User: The target is the STAS sulfate transporter/antisigma-factor antagonist from Saccharophagus degradans, possibly just one domain of it: MSQLTVFEVPERFTIAQAQQVYEQLNGLLENNDVENIVLDATDVVKIDAAGLQLLLSFYRTATKFHKPVQWRNPSAELIDSANILGLAAELALDNTVN
The starting nanobody is: QVQLVESGGGLVQAGGSLRLSCAVSGRTSSIKVVGWFRQAPGKEREFVAGISWRNGYTYVADSAKGRFTISRDNAKNSVYLQMDSLKPEDTALYYCAAIADTNFYEVYSESDYNYWGQGTQVTVSS

Predicted structure:
């Protein structure tokens, strides 16, 4: 019964990956059968401002569409980058800052 | 090009245990999830358990929780399903399957599994 869609954030998620990731994430938002989304960030070793802004846009839109999004294993690099750019709270990552 | 070969099926008495193995070969770097499905006679194929290939996160169907454990051995490129406290209703053809070549997937949806083994029979007698 449970619908669980896992999106694996790429190991390197920078401007170079942005168009492909945007199309994949937008597909999740447009698919009425997708109800619960997990962002798995276990392997993230590099993310830049484009990647973070794309995740933020996705998170905000998914919230408006009532599609709960949760993190799985956000890497230290993801958390650090989000904090440096001031986006951690909006991505629900601010309570993991050291 | 991923190949999956199941083994370890057989006949076992109710209450017993059995361990299924899935040998994975080919382009294993593209694999995201390896899972077990089963199909009992006259029933639709259903998800049993799955494991994330790279990070080891596990998924277990409610019917198997507390009784079945999925694990992996990356040195042998193998995934195991330990089945304990077996019941006659666990009798089924068990398939190993993999999700590969994608950044996103629905773990419980068999349509997202793009590689399948041939199946191994498990029969649990009363």
């Amino acid at each position: 019964m449970s619908q669980l869609t896992v999106f694996e954030v790429p190991e390197r998620f920078t401007i170079a990956q942005a168009q492909q990731v945007y199309e994949q994430l937008n597909g999740l938002l447009e698919n009425n059968d997708v109800e619960n989304i997990v962002l798995d960030a276990t392997d993230v070793v590099k993310i830049d401002a484009a990647g973070l802004q794309l995740l933020l846009s996705f998170y905000r839109t998914a919230t408006k569409f009532h599609k709960p999004v949760q993190w799985r294993n956000p890497s230290a690099e993801l958390i650090d980058s989000a904090n440096i750019l001031g986006l951690a709270a909006e991505l629900a990552l601010d309570n993991t800052v050291n | 090009q991923v190949q999956l070969v199941e083994s370890g099926g057989g006949l076992v008495q109710a209450g017993g245990s059995l361990r299924l193995s899935c040998a994975v070969s080919g382009r294993t770097s593209s694999i995201k999830v390896v899972g077990w499905f089963r199909q009992a006679p006259g029933k639709e194929r259903e998800f049993v358990a799955g494991i994330s290939w790279r990070n080891g996160y596990t998924y277990v169907a409610d019917s198997a929780k507390g009784r079945f454990t999925i694990s992996r051995d990356n040195a042998k490129n193998s995934v195991y399903l330990q089945m304990d406290s077996l019941k006659p209703e666990d009798t089924a053809l068990y398939y190993c399957a993999a999700i590969a070549d994608t950044n996103f997937y629905e773990v419980y949806s068999e349509s997202d599994y793009n590689y399948w083994g041939q199946g191994t029979q498990v029969t649990v007698s009363s």
How does it sit?

Reply: Structures and outcomes here are computed, not measured, and real binding may differ. Numbering is sequential along each chain, with no antibody scheme.

The binder's CDR3 runs along the target strand from L4 to E8, with N103 and Y105 pairing backbone to backbone with E8 and V6. Its F104 lies against target F7 and the helix residues Q24 and L28. CDR2 covers target D40, T42, D43 and R72, while K32 in CDR1 forms a salt bridge with target E8.

User: Should R54→Q with Y108→H be considered a gain-of-binding mutant?

Reply: No, it is predicted to lose binding. In the parent, R54 forms a salt bridge with target D43 and Y108 rests on target L4. The mutant has no reliable placement, so neither swap can be singled out.

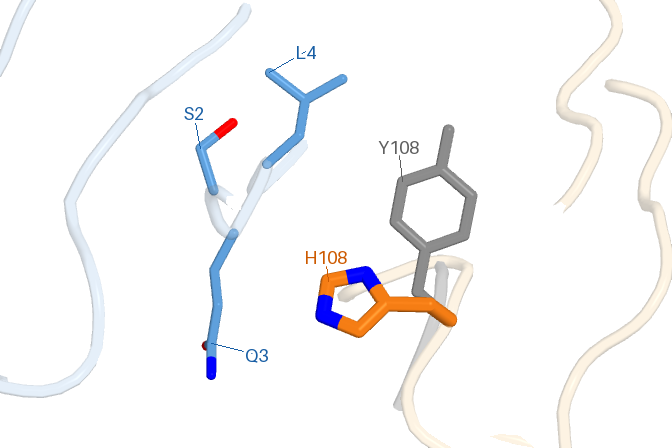
Y108→H near target S2, Q3 and L4, with the old side chain gray, the new one orange and target residues blue. Dashes in these pictures mark polar contacts in a single prediction; the text follows the consensus of the predictions, so the two can differ.

User: Would you keep N55→H or drop it?

Reply: Keep it as the new parent; predicted binding improves greatly. N55 hydrogen-bonds to target D40 and T42. Histidine stays against T42 but bonds to D43 instead, and binder Y57 gains a hydrogen bond to T42. This rearranged network probably suits the polar, acidic patch better.

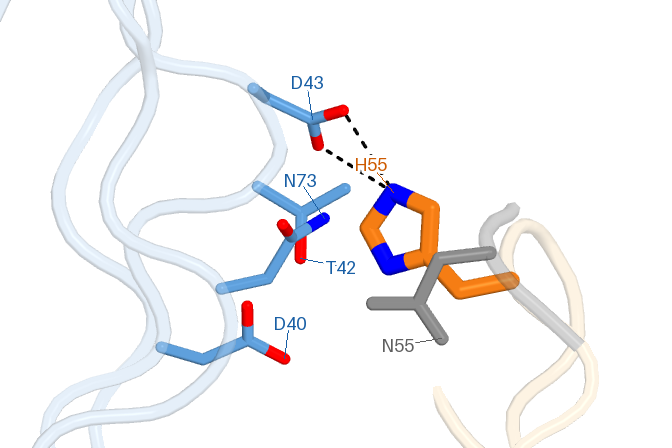
N55→H beside target D40, T42 and D43.

User: How does R54→K with Y57→H alter recognition of the target?

Reply: Predicted recognition worsens, so the parent stays. Lysine preserves the salt bridge to target D43. Histidine still touches target R72 but lacks tyrosine's hydrogen bond to T42. That loss is a plausible cause, though the swaps come together.

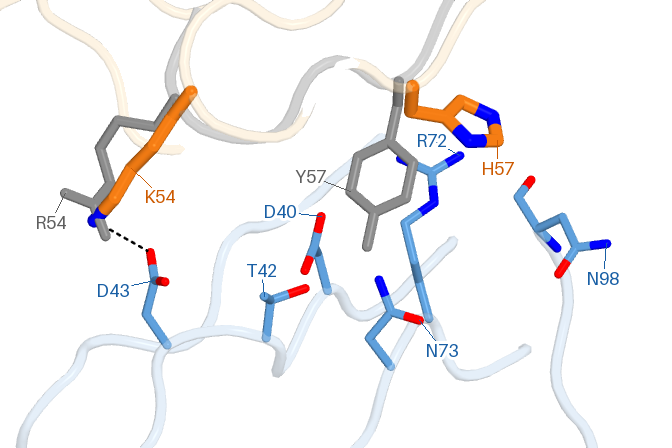
R54→K and Y57→H near target T42, D43 and R72.

User: Is Y57→I likely to make the binder stickier?

Reply: No, it is predicted to be far less sticky. Isoleucine still leans on target R72 but cannot hydrogen-bond to T42. Tyrosine's reach and hydroxyl both seem useful here.

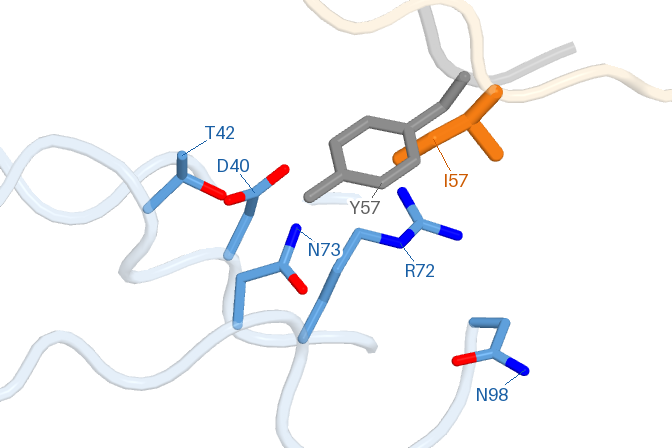
Y57→I near target T42 and R72.

User: If we make E106→P, do we lose affinity?

Reply: No, predicted affinity rises, and this becomes the parent. Glutamate hydrogen-bonds to target T5, whereas proline only grazes Q3, L4 and T5. Binder N103, F104 and V107 gain packing on target Q24, T5 and L4 respectively, although Y105 loses its hydrogen bond to target E8. Shedding a negative charge near an acidic target may help, as may stiffening the loop.

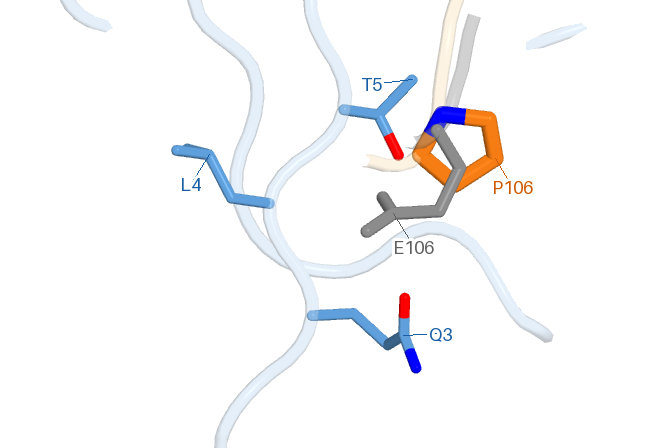
E106→P beside target Q3, L4 and T5.

User: On this parent, is Y57→I likely to be harmful?

Reply: Yes, it is again predicted to be harmful. Contact with target R72 survives and the T42 hydrogen bond disappears, so the altered CDR3 does not appear to make Y57 dispensable.

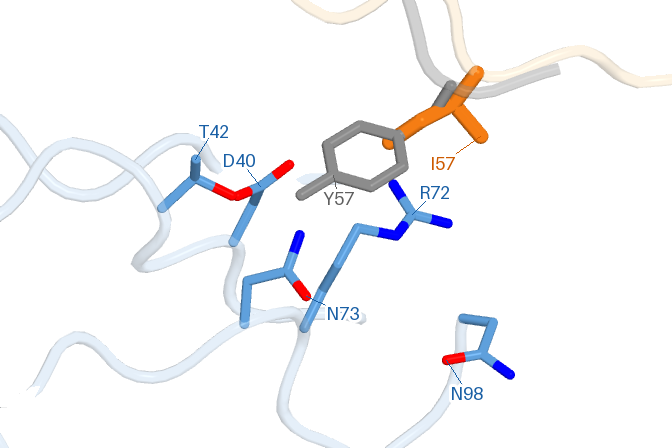
Y57→I near target T42 and R72.

User: Does Y59→Q with Y105→M count as a gain of binding?

Reply: No, a large loss is predicted. In the parent, Y59 touches target L4 and hydrogen-bonds to R72, while Y105 pairs with the target's V6 backbone and lies over V6 and E8. With both rings replaced by flexible chains, no dependable pose emerges, and either swap could be responsible.

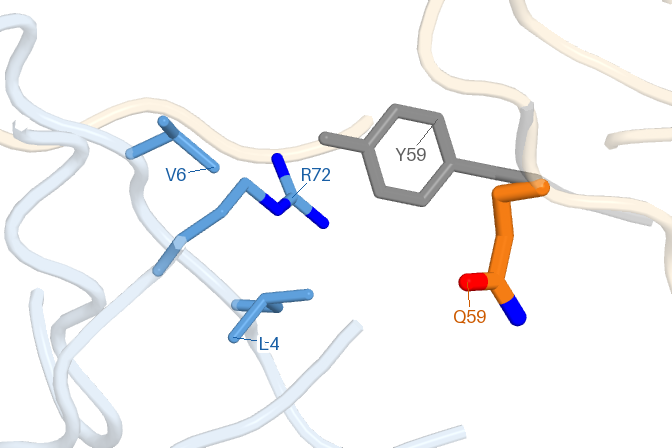
Y59→Q near target L4, V6 and R72, with the mutant laid onto the parent's pose.

User: Would you keep Y108→L?

Reply: Drop it; predicted binding suffers badly. Tyrosine covers target M1 and L4. Leucine retains M1 and picks up Q3, including a backbone hydrogen bond, but leaves L4, and binder V107 also stops packing there. The broad ring probably covers this hydrophobic spot better.

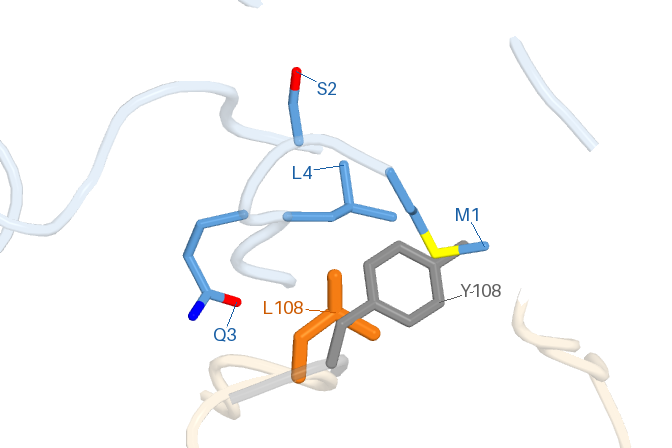
Y108→L beside target M1, Q3 and L4.

User: What do R54→N, V107→W and S109→I together do to recognition?

Reply: Predicted recognition becomes much worse. The parent's R54 pairs with the charge of target D43, V107 lies on L4 and bonds to its backbone, and S109 brushes Q3. The mutant cannot be placed with confidence. Lost charge or added bulk could each be the cause.

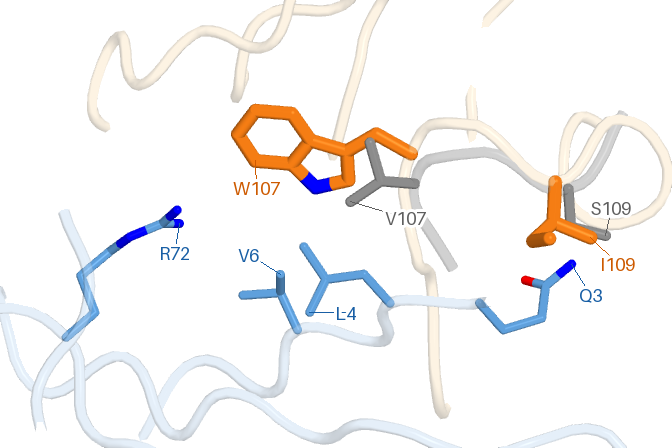
V107→W and S109→I near target Q3, L4 and V6, with the mutant laid onto the parent's pose.

User: Would Y105→F make the binder stickier?

Reply: No, it is expected to be less sticky. Phenylalanine keeps the backbone pairing with target V6 and the packing on V6 and E8. Tyrosine has no hydrogen bond to E8 in this parent anyway, so the contacts leave the decline unexplained.

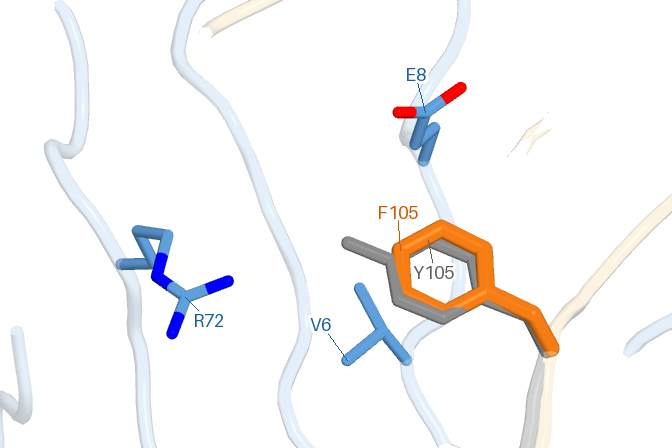
Y105→F beside target V6 and E8.

User: Do we lose affinity with F104→I and Y105→L?

Reply: No, we gain it in the prediction, and both swaps carry forward. F104 touches target T5, F7 and L28, while isoleucine sits on F7 and Q24. L105 preserves tyrosine's contacts with target V6 and E8. Binder N103 leaves target Q24 for packing and a further hydrogen bond at E8, and V107 releases target L4. The smaller side chains may let the loop settle differently, but this mutant cannot divide the credit.

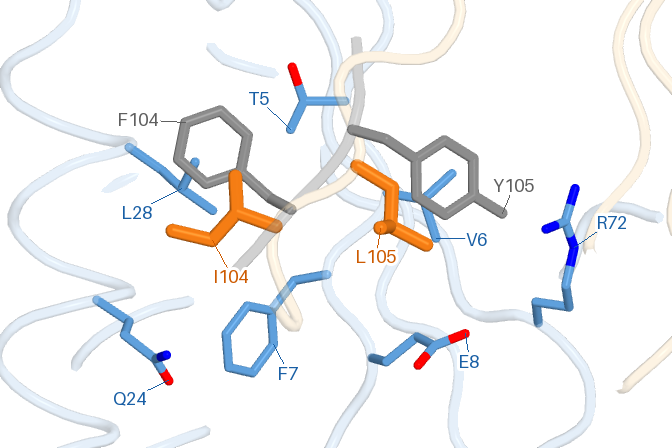
F104→I and Y105→L among target V6, F7, E8, Q24 and L28.

User: Is combining R54→K, A100→V and N103→P likely to be harmful?

Reply: No, it is predicted to be beneficial and becomes the parent. Lysine maintains the salt bridge with target D43, and position 100 makes no lasting target contact before or after. Proline gives up asparagine's extra hydrogen bond to target E8, but keeps the backbone pairing and the packing on F7 and E8, and adds Q24. It may brace the loop, though no swap is isolated.

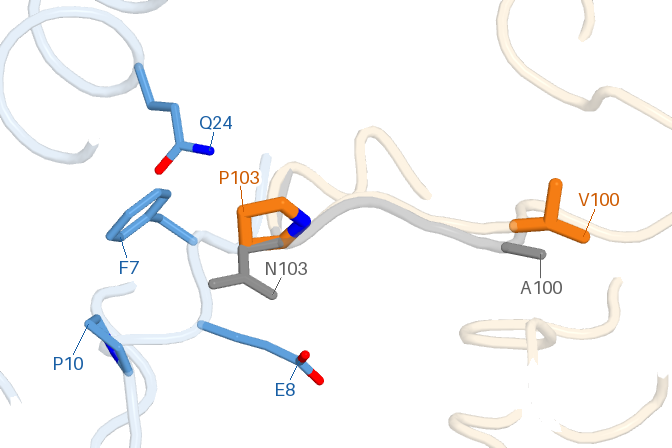
N103→P and A100→V with target F7, E8 and Q24.

User: Should P103→E be considered a gain of binding?

Reply: No, it is predicted to lose binding. Glutamate keeps target F7 and the E8 backbone pairing, but trades packing on E8 and Q24 for a hydrogen bond to Q24. Lost packing and a negative charge near E8 may outweigh that bond.

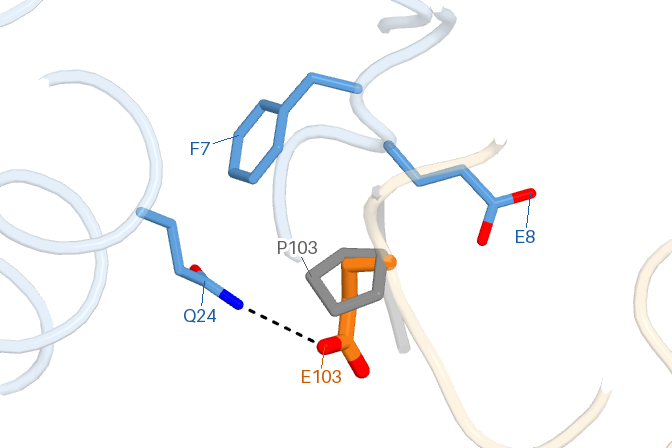
P103→E beside target F7, E8 and Q24.

User: Keep or drop P106→N?

Reply: Either way; predicted binding hardly shifts, and proline stays. Its light touch on target L4 and T5 gives way to a hydrogen bond with T5. Since neutral asparagine does about as well, the earlier gain here may owe more to removing glutamate than to rigidity.

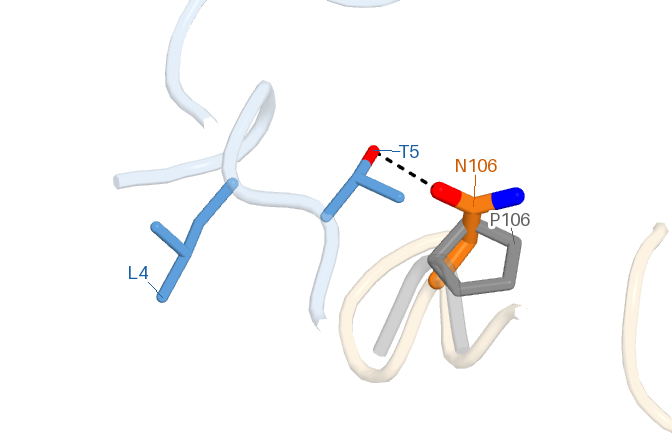
P106→N beside target L4 and T5.

User: How does K32→N alter recognition?

Reply: It worsens in the prediction. Lysine forms a salt bridge with target E8, which the shorter, uncharged asparagine scarcely reaches. That charge pair appears to matter.

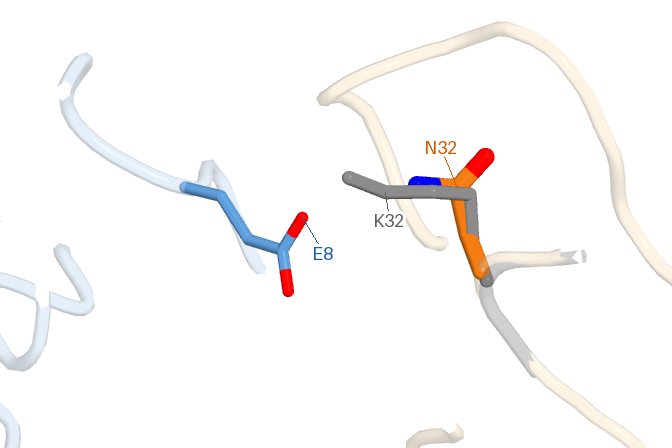
K32→N beside target E8.

User: Is Y59→R likely to make it stickier?

Reply: No, it is predicted to be far less sticky. Tyrosine lies against target V6 and R72 and hydrogen-bonds to R72. The mutant has no trustworthy pose, plausibly because it removes the ring and puts a positive charge beside R72.

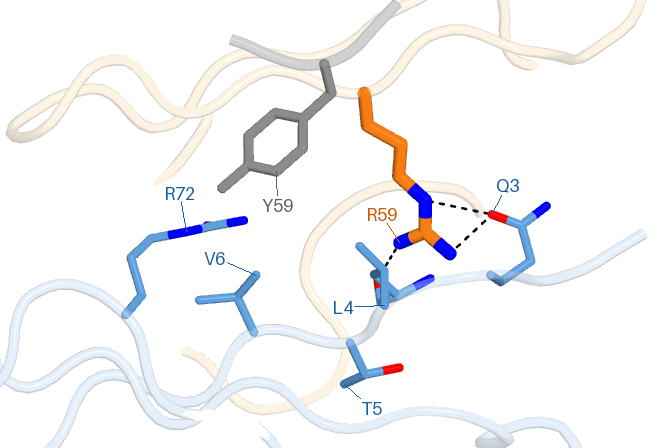
Y59→R near target L4, V6 and R72.

User: If we make L105→Y, do we lose affinity?

Reply: Yes, predicted affinity falls, so leucine stays. Tyrosine keeps the contacts with target V6 and E8 and adds a hydrogen bond to E8, while binder V107 regains backbone pairing with target L4. However, binder P103 stops packing on E8. Leucine may fit this loop better, despite the fewer hydrogen bonds.

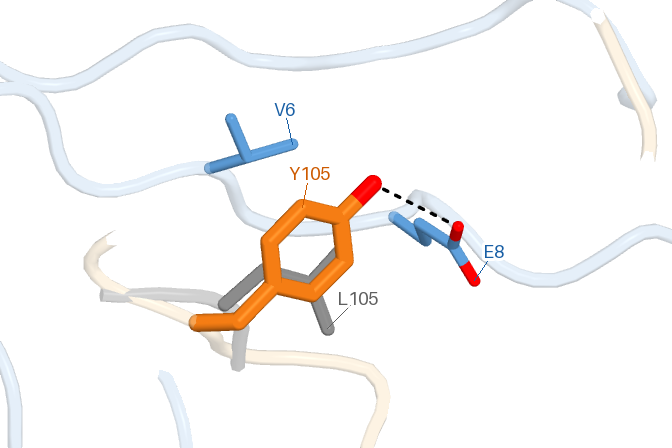
L105→Y beside target V6 and E8.

User: Which design comes out best, and what does this target want?

Reply: The best carries R54→K, N55→H, A100→V, N103→P, F104→I, Y105→L and E106→P. It is predicted to bind far better than the start, with a confidently modelled interface: QVQLVESGGGLVQAGGSLRLSCAVSGRTSSIKVVGWFRQAPGKEREFVAGISWKHGYTYVADSAKGRFTISRDNAKNSVYLQMDSLKPEDTALYYCAAIVDTPILPVYSESDYNYWGQGTQVTVSS

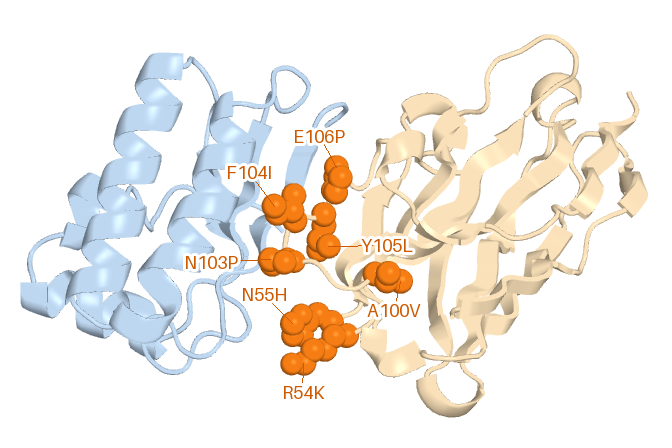
The final complex, with the target pale blue, the binder pale orange and side chains that differ from the start as orange spheres.

The predictions favor a CDR3 that pairs backbone to backbone with target V6 and E8 and packs compact, nonpolar side chains around them. P103 and I104 meet target F7 and Q24, I104 also reaches L28, and L105 covers V6 and E8. Position 106 does well with proline or asparagine, and Y108 supplies a ring over the target's N-terminus and L4.

Around that strand, they favor positive charges at binder 32 and 54, facing target E8 and D43, and histidine at 55 against T42 and D43. Tyrosines at 57 and 59 both lie on target R72, hydrogen-bonding to T42 and R72 respectively.

They disfavor replacing the tyrosines at 57, 59 or 108, removing the charge at 32, and placing glutamate at 103 or 106. Neutral residues at 54 also fare poorly, though only in combination with other swaps. An added hydrogen bond is no guarantee of better predicted binding, especially when packing is lost in exchange.